How does a small protein hold on to a surface where oily patches are interspersed with charges and exposed backbone? The patches need covering, while any polar group buried along the way needs a partner to make up for lost water. That is the problem posed by this site on 3-oxoacyl-[acyl-carrier-protein] synthase III from Actinomycetes.

The target sequence: MCLVSNGVLQDPYTGKRIEFHRGADSSSAVQIDHIVALGDAWQKGAQGLSPQRRLALANDPLNLLAVDGPENVKKSDGDAATWLPPNTSFRCEYVARQVSVKAAYELWITDAEKQSMERVLASCPWQASQSSAL

The starting design, a 64-residue minibinder: VKIKFSYKGNYKSLQEAFEAVVNQPKTEPKDTENFKDTPEYKLLEKLSELLWDEILRQQAEVSI

A model of the two together, with the target as the first chain:
């Protein structure tokens, strides 16, 4: 197990380059986000999961992303209707991950969430291409 | 090495996964307790430093 001492993150949420260092105020500069926030999941079906499935949701690499700390604080427990990455080029991947995690863990979405996801996914040409390819 | 995203799941496509999520029954939570107060989340907090290093090794250009 190797501990990261410092590095550079191309932050997917803001599109900014972030330099970070272990031991400094790294928890405020770079944070690990649950793409489907655990608080959101709790309100939308996670209470029906076994303890093992809840832990899987929290540790699934599909649901984990290193991001800008301040932007992650703005996201909080928001869903796709209440917050989307300001980096518009990441929105297709963000919504695709939201959908994938929610499908895998049997989580539901609100009507507002559905509408927001539909708007984003409609602009995702790689999604249409991937669907038709098999 | 950056994390690359593609659909992964039991459905044929992301569109079918989305349809499944849309049709998921909207169960109301029985308990007002946040997931962060559960034993599962408290265990995750103890492992958080390992998650931080692992995710950053996969996603950022790092020195160790």
């Amino acid at each position: 197990m190797c501990l990261v001492s410092n590095g550079v993150l191309q932050d997917p949420y803001t599109g900014k380059r972030i330099e970070f260092h272990r031991g400094a105020d790294s928890s405020s500069a770079v944070q690990i986000d649950h793409i489907v926030a655990l608080g959101d999941a709790w309100q939308k079906g996670a209470q029906g999961l076994s303890p093992q499935r809840r832990l899987a949701l929290a540790n699934d690499p599909l649901n984990l992303l290193a991001v800008d700390g301040p932007e992650n604080v703005k996201k909080s427990d928001g869903d796709a209707a209440t917050w989307l990455p300001p980096n518009t080029s990441f929105r297709c991947e963000y919504v695709a991950r939201q959908v994938s995690v929610k499908a895998a863990y049997e989580l539901w979405i609100t009507d507002a969430e559905k509408q927001s996801m539909e708007r984003v996914l409609a602009s995702c040409p790689w999604q249409a291409s991937q669907s038709s390819a098999l | 090495v950056k994390i690359k995203f593609s659909y992964k799941g039991n459905y044929k496509s992301l569109q079918e996964a989305f349809e499944a999520v849309v049709n998921q029954p909207k169960t109301e939570p029985k308990d007002t307790e946040n997931f962060k107060d559960t034993p599962e989340y408290k265990l995750l907090e103890k492992l958080s430093e390992l998650l931080w290093d692992e995710i950053l090794r996969q996603q950022a250009e790092v020195s160790i």

All structures and outcomes here are inferred from computer predictions, with nothing measured. Each variant makes replacements in the best binder so far, called the parent, and displaces it only by scoring above it.

What does Asn34Trp + Ala60Phe + Ile64Val do? Result: predicted binding is about the same. Phe60 keeps alanine's contacts with target Leu9 and Phe20 and also reaches Val4, Gly7 and Val8. Binder Trp52, however, loses target Val4 and Phe20, so one ring may simply be taking over from another.

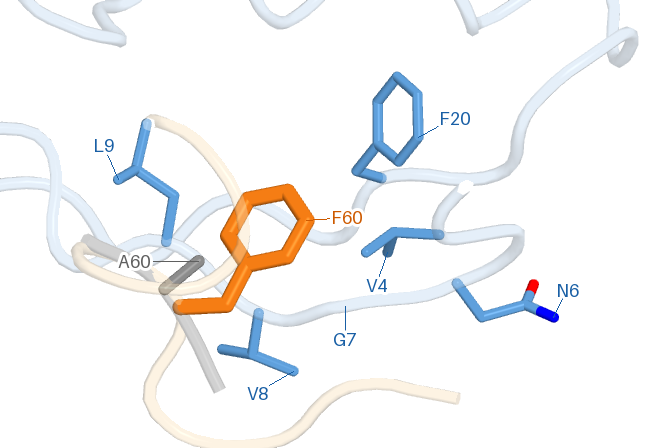
Ala60Phe, with the old side chain in gray, the new in orange, and target residues including Val4, Leu9 and Phe20 in blue. In every panel, a dashed line is a polar contact in that particular model; the text counts only contacts that most of the models share.

How does Ile3Leu + Asn10Lys + Asn34Ala + Ile64Val fare? Result: it is predicted to bind better and becomes the parent. At the binder's tip, Val64 touches target Leu3 as well as Cys2, while the other new residues make little or no contact. The benefit may be indirect, since binder Lys36 gains a salt bridge to target Asp77 and binder Leu56 reaches target Val30.

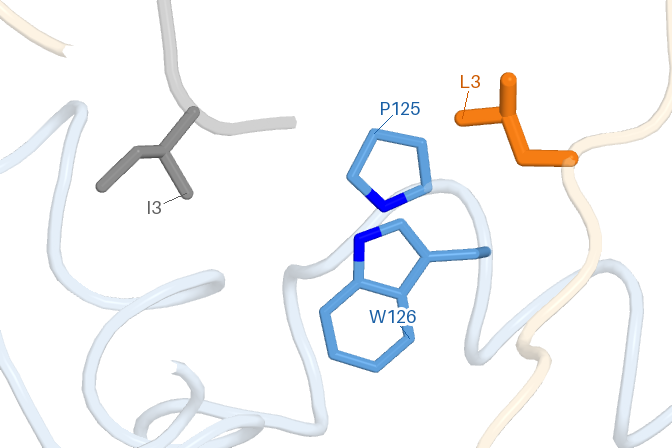
Ile3Leu near target Pro125 and Trp126, with the old binder overlaid on the new pose.

What about Tyr7Gln + Phe35Met + Trp52Phe? Result: the modelled interaction gets weaker. In the binder's third helix, Trp52 spans target Val4, Phe20, Arg22 and Ile32, whereas the smaller phenylalanine reaches only Ile32. Met35 also trades target Leu38 for Arg54. Reduced nonpolar coverage is a plausible cause.

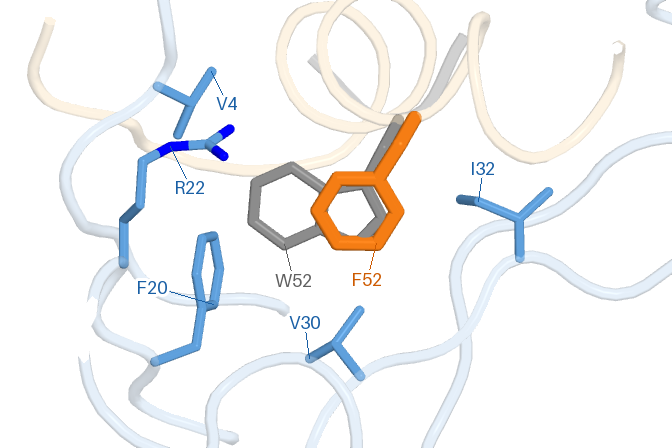
Trp52Phe among target Val4, Phe20, Arg22 and Ile32.

What follows from Thr27Leu + Trp52Tyr + Leu56Ser? Result: the variant scores below the parent. Tyr52 hydrogen-bonds to target Ser26 and the Gly23 backbone but gives up Val4 and Ile32. Small, polar Ser56 loses leucine's hold on target Phe20, Val30 and Ala66, and the binder shifts. The new hydrogen bonds apparently cannot repay the lost packing.

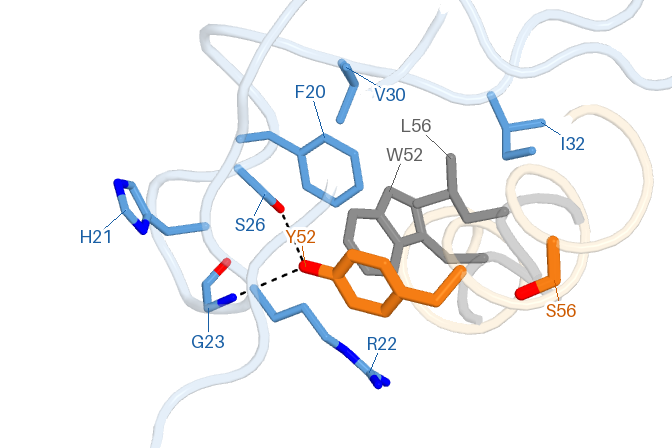
Trp52Tyr and Leu56Ser with target Phe20, Gly23, Ser26 and Val30.

How does Phe5Ser + Leu14Phe + Val22Asp + Gln59Trp compare? Result: it is predicted to bind worse. The first helix gains contacts, with Phe14 reaching target Leu121 and Trp126 and Asp22 pairing with target Lys114. But Trp59 lacks glutamine's hydrogen bond to the target's Ala66 backbone and its packing against Leu9, which may outweigh those gains.

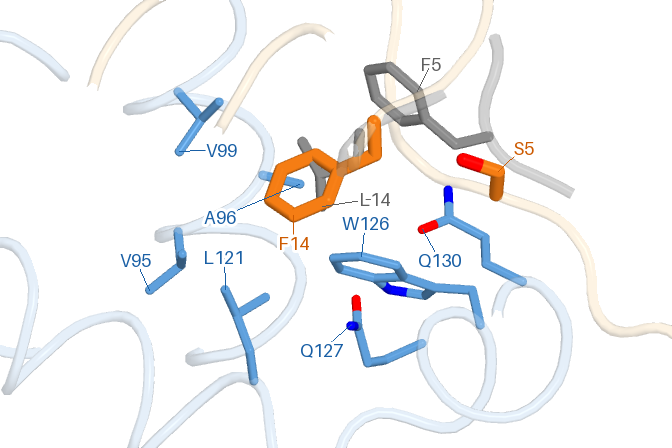
Leu14Phe and Phe5Ser near target Ala96, Val99, Leu121 and Trp126.

What happens with Lys26Leu + Leu44Ile + Val62Gly? Result: the combination is predicted to diminish binding. Uncharged Leu26 cannot keep the loop's salt bridge to target Asp111, and Gly62 has no side chain to offer target Val4. Ile44, branching closer to the backbone than leucine, retains target Ala58 but misses Leu38 and Leu55. Any of these could contribute.

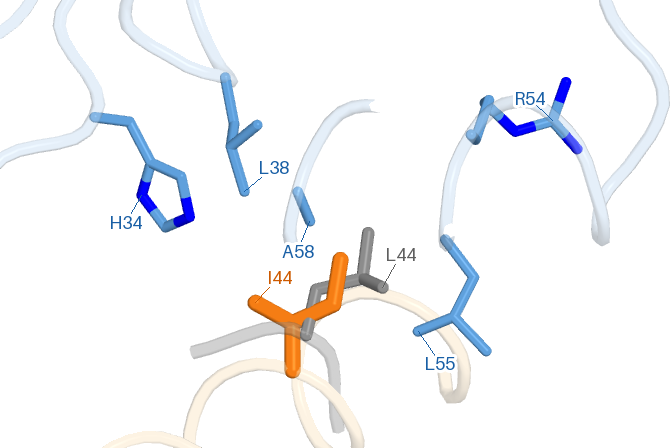
Leu44Ile beside target Leu38, Leu55 and Ala58.

Where does Leu14Gln + Gln24Lys + Leu51Ala + Val62Gln land? Result: it scores below the parent. Gln14 still lies against target Ala96 and Val99, probably a poor setting for an amide. Lys24 drops the hydrogen bond to the target's Glu106 backbone, and Gln62 leaves target Val4.

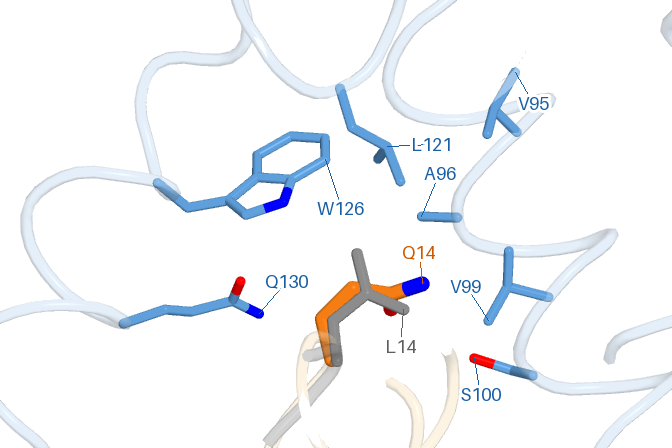
Leu14Gln with target Ala96, Val99 and Trp126.

What is the effect of Val21Ile + Glu40Asn + Ser63Ala? Result: predicted binding weakens. Ile21 adds contact with target Val99, but neutral Asn40 forfeits the salt bridge to target Arg54, a likely cost. In the binder's strand, Ala63 keeps its backbone pairing with target Asn6 and loses that with Ser5.

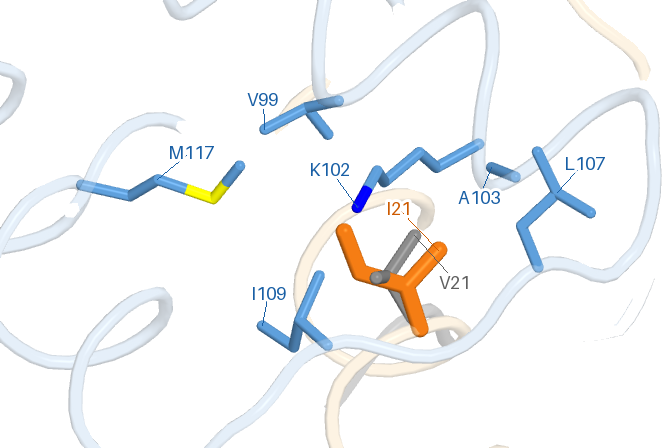
Val21Ile among target Val99, Lys102, Ala103 and Ile109.

And Val21Trp + Phe35Val + Ile55Lys + Ser63Asn? Result: this variant is predicted to bind far worse. Its placement is too uncertain for contacts to be read. Judging from the parent, Trp21 may crowd target Lys102, Ala103 and Ile109, while Lys55 would bring a charge to the target's oily Ile32, Leu64 and Ala66.

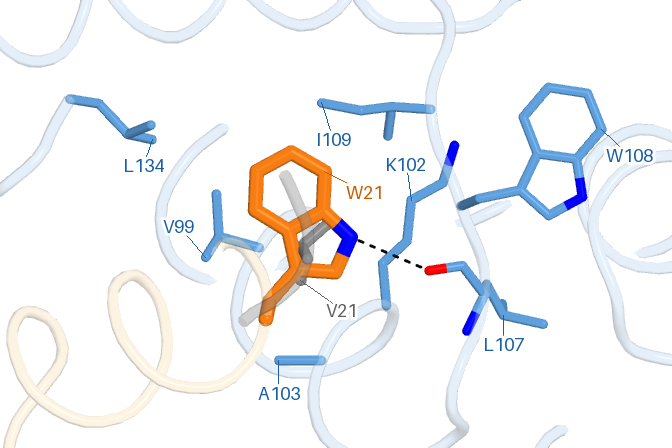
Val21Trp with target Lys102, Ala103 and Ile109.

What comes of Pro25Gln + Asp31Glu + Glu45Gln + Glu61Tyr? Result: the modelled interaction gets weaker. Tyr61 preserves the backbone pairing with target Val8, and the replaced residues show no obvious loss. Binder Gln24, though, lets go of target Leu107 and its hydrogen bond to Glu106, perhaps because removing the neighboring proline loosens the loop.

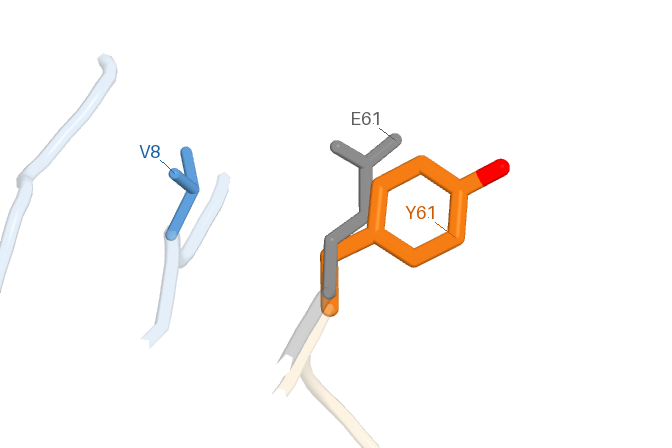
Glu61Tyr opposite target Val8.

How does Leu3Val + Phe35Glu + Leu56Met perform? Result: it is predicted to bind worse. Met56 keeps leucine's partners, and position 3 has little contact to lose. Suspicion falls on the second helix, where Glu35 loses target Leu38 and sets a charge against Trp42 in place of an aromatic ring.

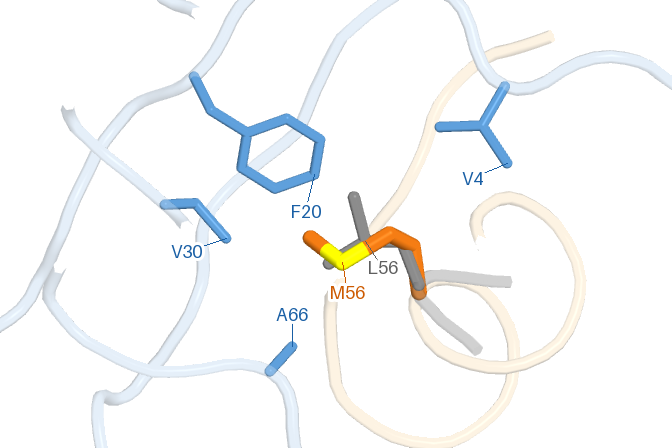
Leu56Met beside target Phe20, Val30 and Ala66.

What does Gln15Asn + Val21Lys + Gln59Glu bring? Result: these replacements are predicted to diminish binding. Lys21 keeps valine's partners and adds a backbone hydrogen bond with target Ile109. Glu59 still bonds to target Ala66 but no longer packs against it or Leu9. Both put charge into packed positions, where shedding water may be costly.

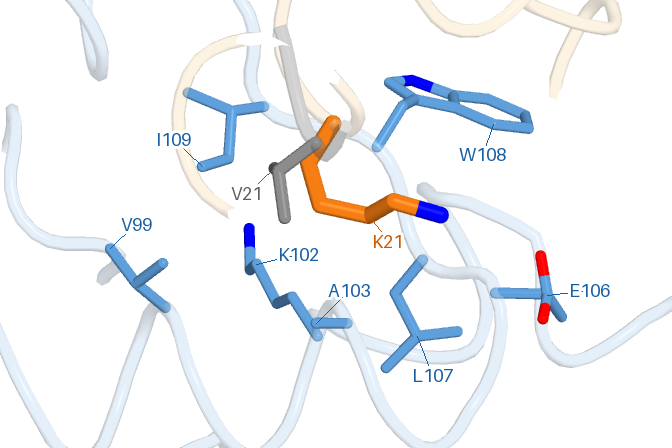
Val21Lys near target Lys102, Ala103 and Ile109.

What about Lys2Glu + Gln15Met + Gln24Met + Glu40Asp? Result: it scores below the parent. Met24 has no amide to bond with the target's Glu106 backbone, and also loses Leu107. Asp40 keeps the negative charge but not the salt bridge to target Arg54, suggesting that glutamate's extra reach matters.

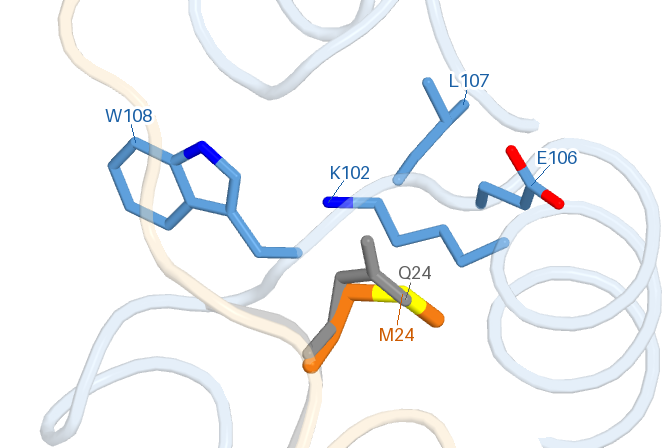
Gln24Met alongside target Glu106, Leu107 and Trp108.

How does Lys26Glu + Asp31Gly + Glu40Ile + Ser63Glu turn out? Result: modelled binding is weaker. The salt bridges from binder positions 26 and 40 to target Asp111 and Arg54 disappear. Glu63 adds packing and hydrogen bonding with target Asn6, seemingly too little to compensate.

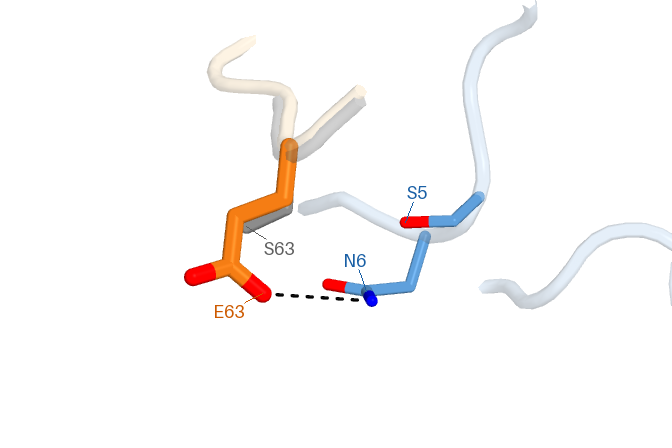
Ser63Glu beside target Ser5 and Asn6.

What happens with Leu3Ala + Tyr11Asn + Lys36Arg + Glu61Lys? Result: it scores about level with the parent, which stays. Arg36 maintains the salt bridge to target Asp77, and Lys61 pairs with the target's Val8 backbone despite the reversed charge. Losing binder Tyr11's contact with target Ala103 seems tolerable in this combination.

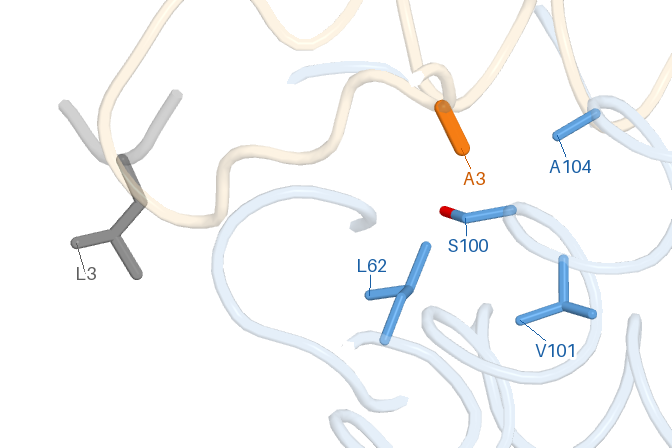
Leu3Ala near target Leu62, Ser100 and Ala104, with the old binder overlaid on the new pose.

Where does Leu3Ile + Lys30Gln + Leu44Val stand? Result: it is predicted to bind worse. Gln30 keeps its backbone bond to target Gln47, but Val44, like isoleucine earlier, holds target Ala58 without Leu38 or Leu55. Binder Lys36 also parts from target Asp77. The repeated pattern suggests that leucine's shape suits position 44.

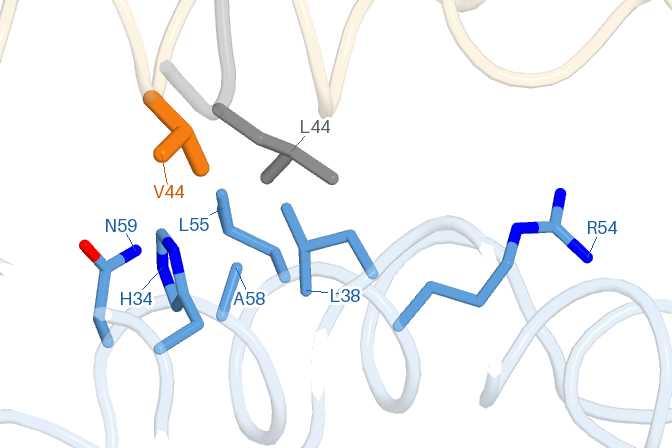
Leu44Val with target Leu38, Leu55 and Ala58.

What does Thr32Val + Ser48Ala + Glu61Gln do? Result: it is predicted to boost binding and becomes the parent. Val32 rests against target Gly39 as well as Gln43, Ala48 picks up a glancing contact with target Leu64, and Gln61 keeps the strand pairing. Removing hydroxyls at the interface may make burial easier, though no replacement is tested alone.

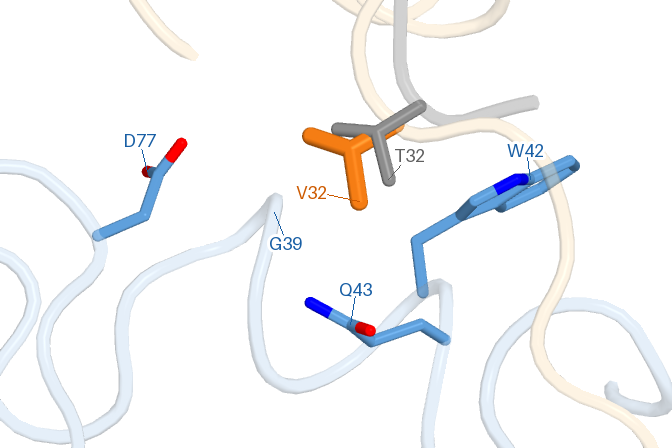
Thr32Val beside target Gly39, Trp42 and Gln43.

How does Leu3Gln + Ser13Asn + Lys36Asn + Leu56Met fare? Result: the modelled interaction gets weaker. Gln3 gains target Trp126, but Asn13 loses target Ser131 and Met56 loses target Ala66. Asn36 reduces the salt bridge with target Asp77 to a hydrogen bond, another hint that positive charge is useful here.

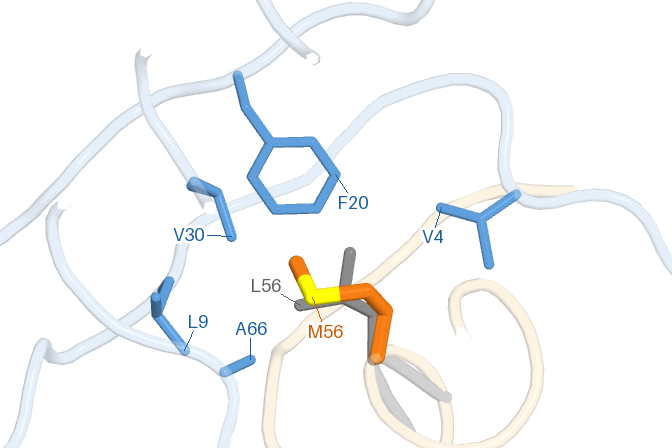
Leu56Met among target Phe20, Val30 and Ala66.

The best design overall combines Ile3Leu + Asn10Lys + Asn34Ala + Ile64Val with Thr32Val + Ser48Ala + Glu61Gln, and is predicted to bind far better than the start.

Its sequence: VKLKFSYKGKYKSLQEAFEAVVNQPKTEPKDVEAFKDTPEYKLLEKLAELLWDEILRQQAQVSV

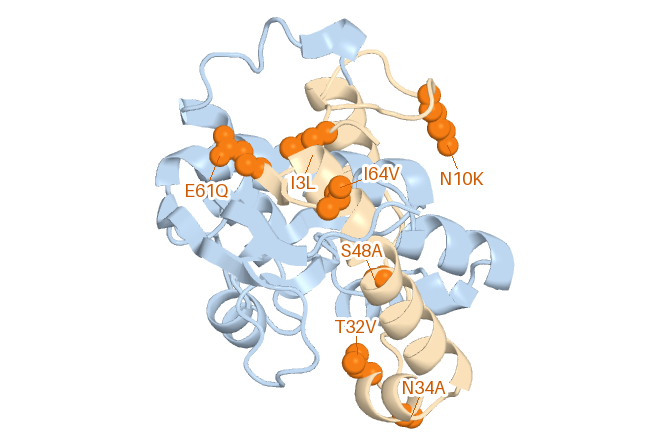
The final complex, with the target in pale blue, the binder in pale orange and side chains that differ from the start as orange spheres.

So what does this target want? Because replacements come in groups, the lessons for single positions are inferences. The predictions favor well-fitted nonpolar side chains: binder Trp52, Ile55 and Leu56 over the target's Phe20, Ile32 and Ala66 region, binder Phe35 and Leu44 around target Leu38, and binder Leu14, Phe18 and Val21 along the target helix bearing Val99 and Ala103. Small nonpolar residues appear to suit binder positions 32 and 48.

Around this packing, they favor salt bridges from binder Lys26, Lys36 (or arginine) and Glu40 to target Asp111, Asp77 and Arg54, respectively. They also favor glutamines at binder positions 24 and 59 to bond with the target backbone, and a terminal strand paired with target Ser5, Asn6 and Val8, with binder Val62 covering target Val4. Binder position 61 keeps that pairing with every side chain tried.

The changes to avoid, by these predictions, are shrinking the binder's aromatic anchors, putting charge or much extra bulk into its packed positions, swapping Leu44 for isoleucine or valine, and shortening or neutralizing its salt-bridging side chains.